# Minibinder variants against a Chloroflexota DUF952 protein

The target is a DUF952 domain-containing protein from Chloroflexota. Its site consists mainly of two short helical stretches and neighbouring loops, rich in small side chains that leave the backbone accessible.

Target sequence: MNGSTTHMLAPTSSPNAMPTKPDAPQGVVIYHMAPHVAWTGQPPDRPYVTGSLAVEGFIHCTAEPDRLAWVANRFYREMAGEFIILAIDVARVRAEIRWELADGHHFPHIYGPIDREAISAIYPFPRQEDGIFFLPPQLVTVT

Starting binder, 63 residues: MTEEELLAKFKELGERYLRIVAEIEKKPEPDKENHEALEQYARDLFETMEAYKKETGKPRFFN

Predicted complex (target, then binder):
């Protein structure tokens, strides 16, 4: 992974913040899927962390709910257990965010822990009997 | 700690995280010991990341 320069936009008009979308204003939301137990098992008075933060140096996020469902079904379908979706307010993330190209799309990567105040909502991430993820109703119309 | 030692610690932390989550998933009831282990993981990771920034002047993620 290339991580030596910032390709991520905070919600400002910065030139190096050119994701696949127009400049991101204040209030831009990105999404992170997590095992439910990883969320409930961490202290609520500390920033949220993931295993990928230790292994890769960043937390994987997705810009749009439809893209998140695509990610879940491509990479996580065989993982057991319940998952949740964290909605993250980009403007409140103190860690550096880089928008990095993967599989033809720019994905936001958070290079550090996520402060709890940056998490604006939490949703279940439901699955069919065959393990296929689908979006909860609250996120189906947000794209 | 040296940069090399900190990078090895990050690898140990990643392996530790996977073991903890796998143990939590096995149990039908909340298990205080497993949840305390995840809390300790988070504290140790945060400390290791701060130490890495102090030692190298860089965040963990560069390659």

The binder has two helices, a connecting loop and a tail. Initially, helix 1 touches target Val37 and Gly51, helix 2 lies along the target from Ala38 to Ala54 and reaches Pro113, and the tail sits by target Gly57 and Tyr111. All structures and binding outcomes here are computed, not measured. Each design is made from, and compared with, the best so far, called the template.

## Phe for Tyr41, Leu for Phe46

With phenylalanine in place of Tyr41 and leucine in place of Phe46, the binder is predicted to hold the target more firmly. On helix 2, position 41 trades a hydrogen bond to target Thr50's backbone for packing against Thr50 and Ala54. Leu46 keeps contact with target Pro113 and adds Arg46 and Val49. Either replacement could be responsible, and both enter the template.

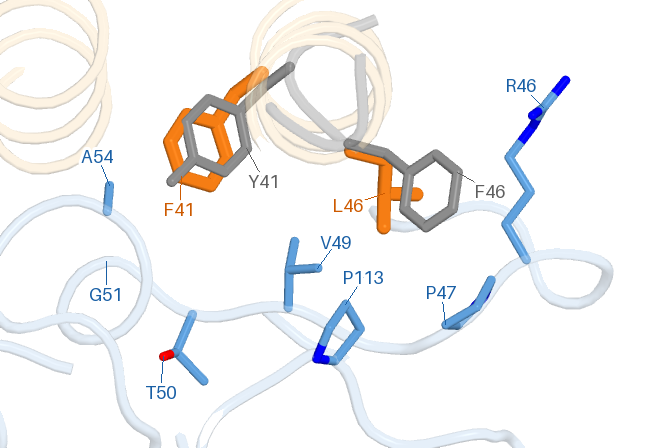
Phe41 and Leu46 near target Val49, Thr50 and Pro113, with old side chains gray, new ones orange and target residues blue. Throughout, dashed lines are the polar contacts of just the one model drawn; the description keeps to bonds found in a majority of the models.

## Ile for Glu25, Gly for Leu45

The design with isoleucine in place of Glu25 and glycine in place of Leu45 shows no predicted gain or loss. Leu45 covers target Val49, Leu53 and Ala54, whereas glycine only grazes Val55. Position 25, on helix 1, leaves the fringe of target Met79 and Ala80 for Pro43. The binder docks differently, which may offset the lost packing. The template stays.

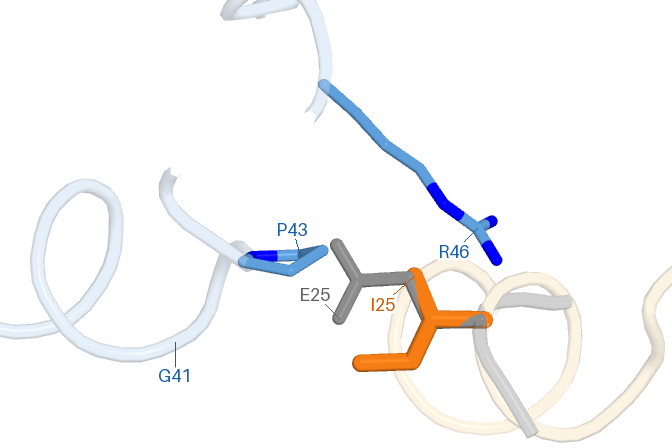
Ile25 near target Gly41, Pro43 and Arg46, with the old binder overlaid on the new pose.

## Ile for Glu25, Ser for Leu46

Isoleucine in place of Glu25 and serine in place of Leu46 yield a binder expected to grip less firmly. It cannot be placed reliably, so its contacts are unknown. Small, polar serine may substitute poorly for leucine against target Val49 and Pro113. Neither replacement is kept.

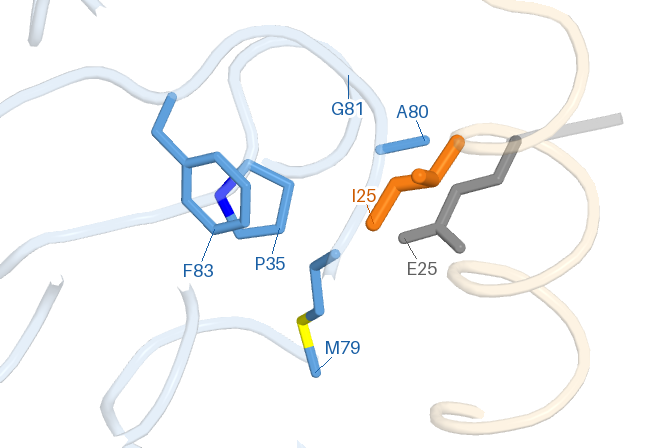
Ile25 shown with target Pro35, Met79 and Ala80.

## Ala for Phe62

Alanine in place of Phe62 shifts predicted binding favorably. This tail phenylalanine has no stable target partner, and alanine only brushes target Arg98, so the contacts do not explain the gain. Ala62 joins the template.

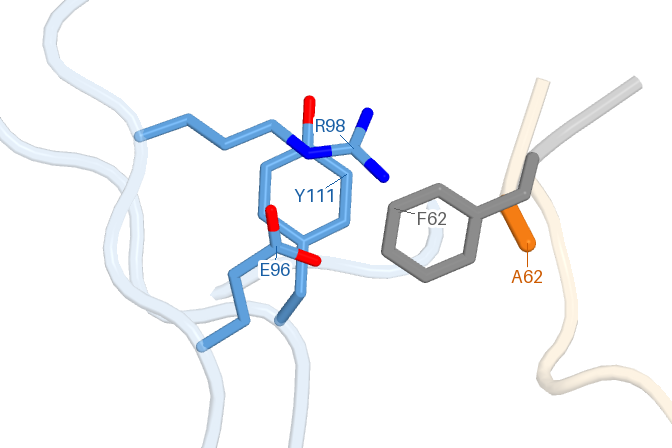
Ala62 near target Glu96, Arg98 and Tyr111.

## Met for Glu25, Ser for Glu39

If the binder takes methionine in place of Glu25 and serine in place of Glu39, its complex is expected to form about as readily. Position 25 extends its reach from target Ala80 to Pro35 and Met79. Ser39 retains target Pro43 and adds a backbone-to-backbone hydrogen bond with Gly41. The extra contacts bring no net benefit, and the template stands.

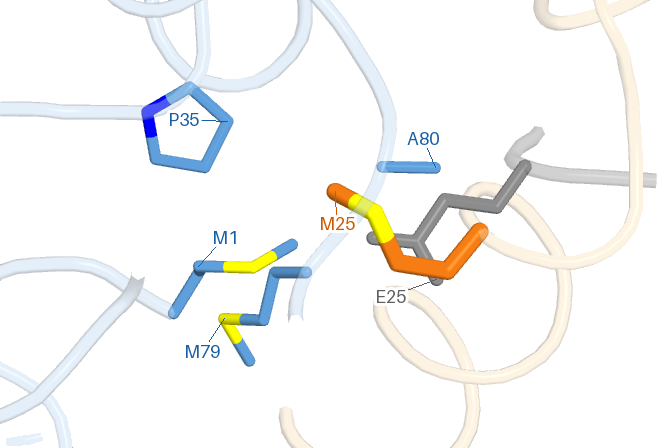
Met25 near target Pro35, Met79 and Ala80.

## Gly for Pro28, Tyr for Phe41

With glycine in place of Pro28 and tyrosine in place of Phe41, the modelled binder holds the target more firmly. Where phenylalanine rests against target Thr50, tyrosine hydrogen-bonds to that residue's backbone and meets Val49. Loop position 28 has no lasting target contact in either form, though glycine may add useful flexibility. Binder Tyr17 gains target Thr50, while binder Ala42 and Met49 lose contacts. Both replacements are carried forward.

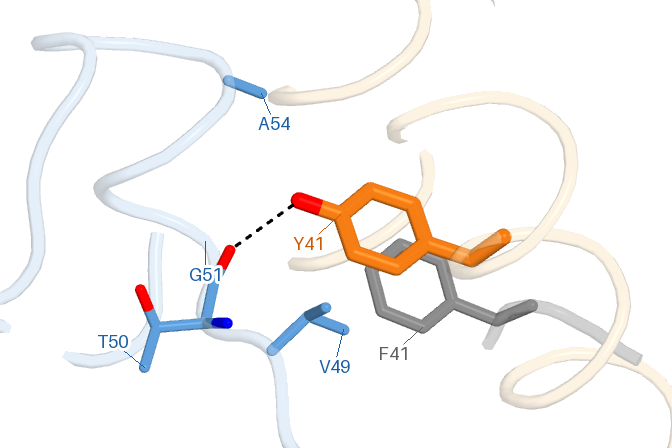
Tyr41 near target Val49, Thr50 and Ala54.

## Gln for Glu25, His for Tyr41

The design with glutamine in place of Glu25 and histidine in place of Tyr41 is dropped: predicted binding is far worse. Position 25 exchanges target Val37 for Met79 and a hydrogen bond to Ala80's backbone. His41 only skims target Val49 and loses the Thr50 bond, perhaps because its ring is shorter and more polar.

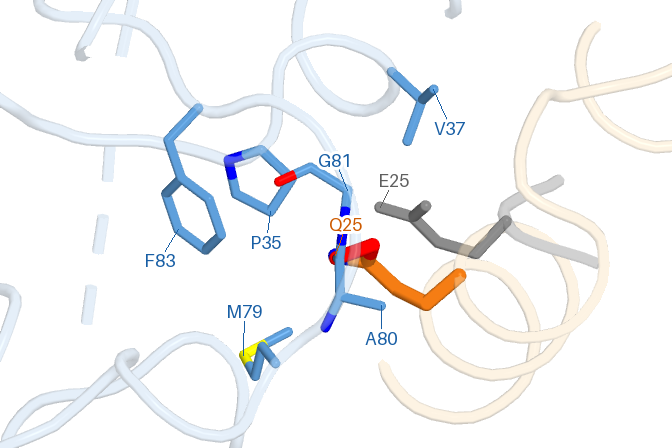
Gln25 near target Val37, Met79 and Ala80.

## Pro for Leu38, Leu for Tyr41

Proline in place of Leu38 and leucine in place of Tyr41 yield a far weaker predicted grip, with no dependable docking. Leu38 normally lies against target Gly41 and Gln42. Proline probably distorts helix 2, and leucine at 41 has neither ring nor hydroxyl to offer target Val49 and Thr50. Both are discarded.

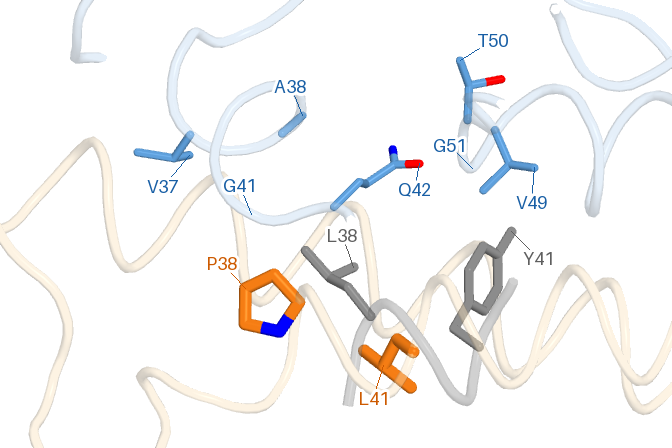
Pro38 and Leu41 shown with target Gly41, Gln42, Val49 and Thr50.

## Tyr for Arg60, Ser for Phe61

Tyrosine in place of Arg60 and serine in place of Phe61 shift computed binding favorably. Tyr60 preserves the hydrogen bond to target Ala54's backbone, adds one to Val55's, and lies against Ala54 and Gly57, small residues that suit a flat ring. Ser61 gives up most of phenylalanine's contact with target Glu56, Gly57 and Tyr111. That may make room for binder Ala62, which now pairs backbones with target Glu56. Both replacements enter the template.

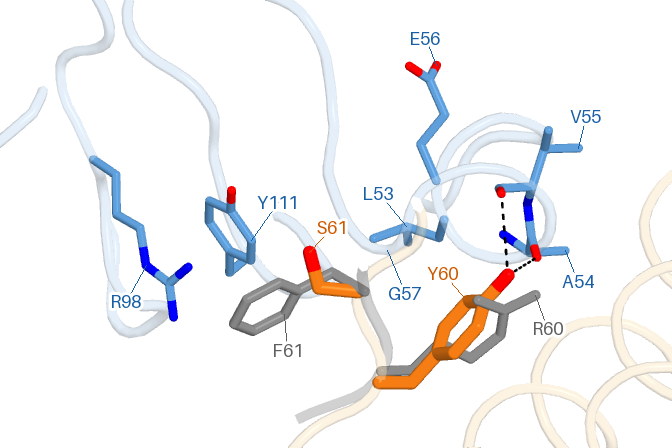
Tyr60 and Ser61 near target Ala54 to Gly57 and Tyr111.

## Phe for Tyr17, Leu for His35

With phenylalanine in place of Tyr17 and leucine in place of His35, the complex is expected to form less readily. Position 17, on helix 1, keeps target Gly51 but loses Thr50. On helix 2, leucine cannot reproduce histidine's hydrogen bond to target Gly41's backbone, which may be why the binder shifts. The template is unchanged.

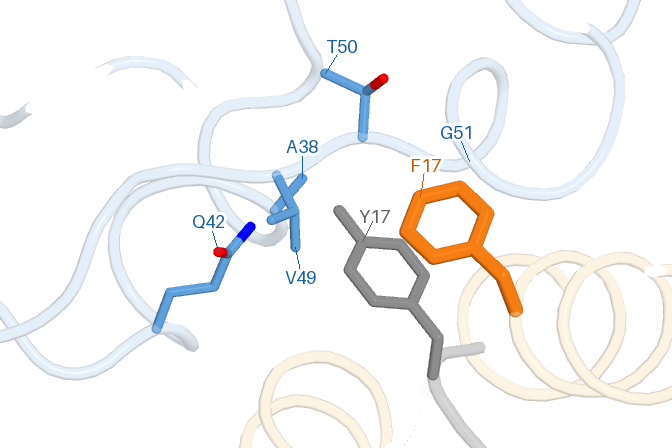
Phe17 near target Val49, Thr50 and Gly51.

## Ala for Leu45

With alanine in place of Leu45, the binder is predicted to hold less firmly. Leucine covers target Leu53 and Ala54, while alanine makes no consistent contact, apparently being too short for this hydrophobic patch. Glycine's earlier neutral result comes with a second replacement and another docking arrangement. Leu45 stays.

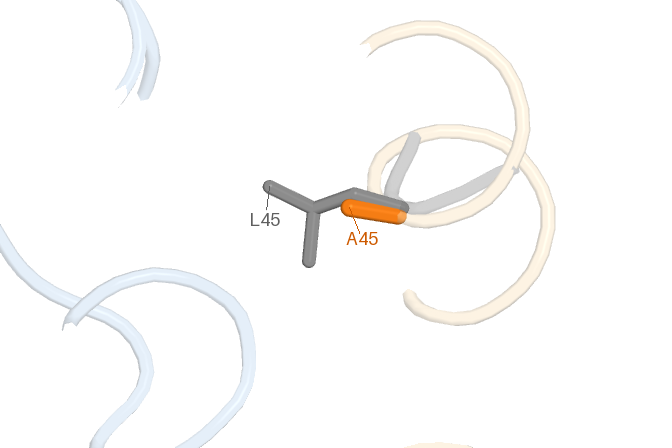
Ala45, with the old binder overlaid on the new pose.

## Asn for Glu25, Pro for Ser61

The design with asparagine in place of Glu25 and proline in place of Ser61 is dropped for worse predicted binding. Position 25 leaves target Val37 for Met79 and a hydrogen bond to Ala80's backbone. Pro61 presses against target Gly57 and Tyr111, where serine only grazes Glu56 and Tyr111. The binder shifts, however, and contacts lost by its Tyr17 and Pro30 may outweigh these additions.

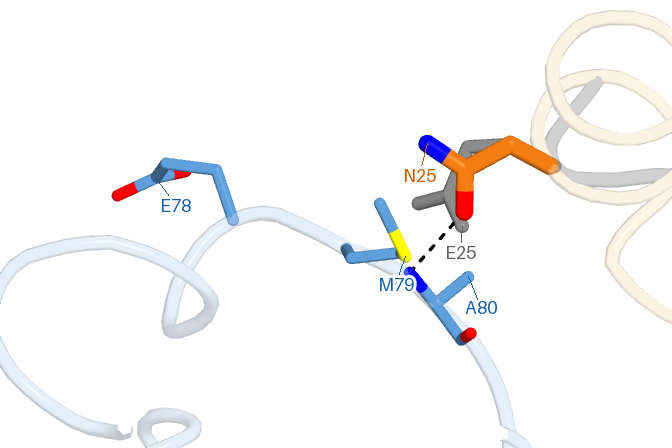
Asn25 near target Met79 and Ala80, with the old binder overlaid on the new pose.

## Val for Pro30, Leu for His35

Valine in place of Pro30 and leucine in place of His35 yield a binder predicted to grip far less firmly. Pro30 sits against target Thr40 and Gly41, and His35 hydrogen-bonds to the latter. Both new residues meet target Val37 instead as the binder moves. The original pair, which is retained, plausibly anchors this end of the interface.

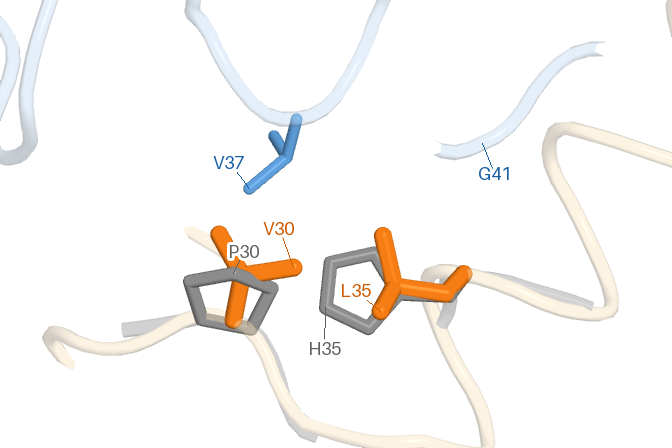
Val30 and Leu35 near target Val37 and Gly41, with the old binder overlaid on the new pose.

## Arg for Leu38

Arginine in place of Leu38 shifts predicted binding very unfavorably. No trustworthy bound arrangement emerges. A long, charged side chain probably fits poorly where leucine lies close against target Gly41 and Gln42. Leu38 stays.

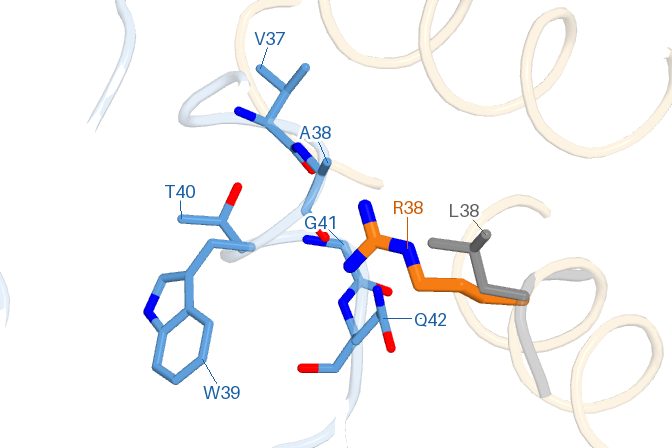
Arg38 overlaid on the template's pose, near target Ala38, Gly41 and Gln42.

## Ala for Ile24, Arg for Ala62

If the binder takes alanine in place of Ile24 and arginine in place of Ala62, its complex is expected to form more readily. Ala24 still touches target Val37, and its smaller size may be what lets binder Pro30 reach that residue too. Arg62 keeps the backbone bond to target Glu56 but not the packing. Their opposite charges could help, although no salt bridge appears. Both replacements join the template.

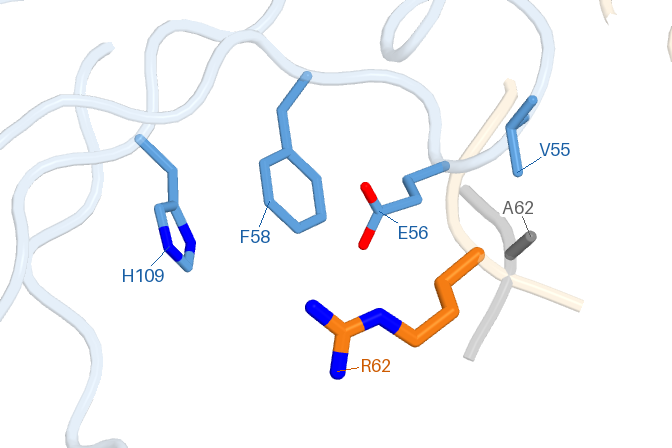
Arg62 near target Val55, Glu56 and Phe58.

## Phe for Tyr17, Pro for Arg62

With phenylalanine in place of Tyr17 and proline in place of Arg62, the modelled binder holds about as firmly. Phe17 retains target Thr50 and Gly51. Proline, lacking a backbone NH, touches target Glu56 without the hydrogen bond, and binder Glu25 and Tyr60 lose bonds to target Gly81 and Val55, respectively. The contacts leave this tolerance unexplained. The template stands.

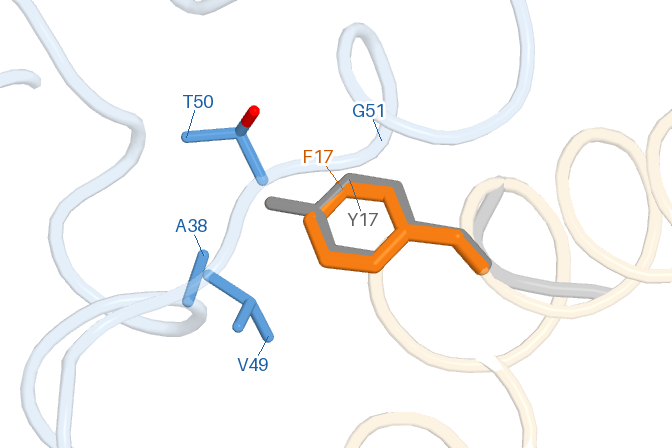
Phe17 near target Ala38, Thr50 and Gly51.

## His for Tyr60

The design with histidine in place of Tyr60 brings no predicted gain or loss. Tyrosine's hydrogen bonds and packing give way to glancing contacts with target Leu53, Ala54, Val55 and Gly57, suggesting that those bonds are dispensable. Tyr60 remains in the template.

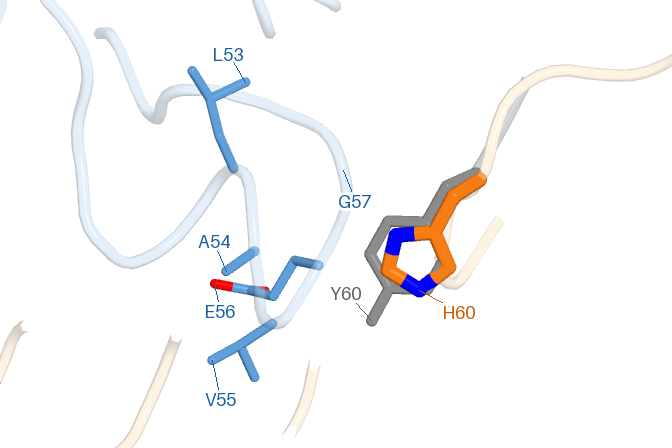
His60 near target Leu53 to Gly57.

## The final design and what the target favors

The best design carries Ala24, Gly28, Leu46, Tyr60, Ser61 and Arg62, and is predicted to bind far better than the start, with a confidently modelled interface.

Final sequence: MTEEELLAKFKELGERYLRIVAEAEKKGEPDKENHEALEQYARDLLETMEAYKKETGKPYSRN

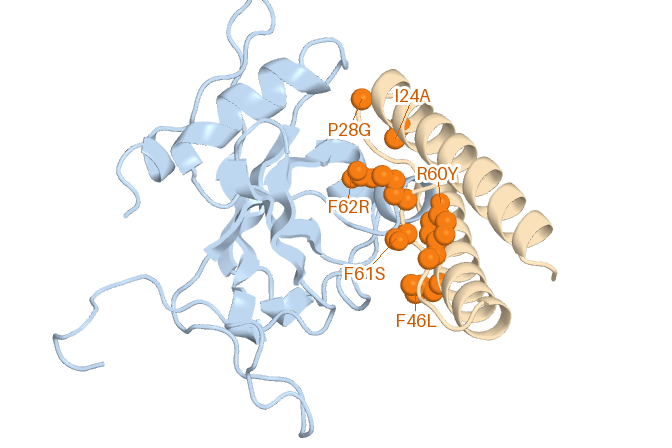
The final complex, with the target pale blue, the binder pale orange and side chains that differ from the start as orange spheres.

The predictions favor an interface built on binder helix 2, combining nonpolar packing with hydrogen bonds to the target's backbone. The clearest evidence supports Leu38 against target Gly41 and Gln42, and Leu45 against target Val49, Leu53 and Ala54. Paired replacements suggest a large aromatic at 41, probably best as tyrosine bonding to target Thr50, along with leucine at 46 by target Pro113, and Pro30 and His35 around target Gly41.

The binder's edges appear more permissive. Position 17 can take phenylalanine, alanine suffices at 24, and 60 accepts tyrosine or histidine. At 62, alanine is favored over phenylalanine, and arginine does well alongside Ala24. No design replacing Glu25 improves on its template, even with extra contacts.

The predictions argue against arginine at 38 and alanine at 45. From pairs only, they also disfavor proline at 38 or 61, histidine or leucine at 41, serine at 46, valine at 30 and leucine at 35.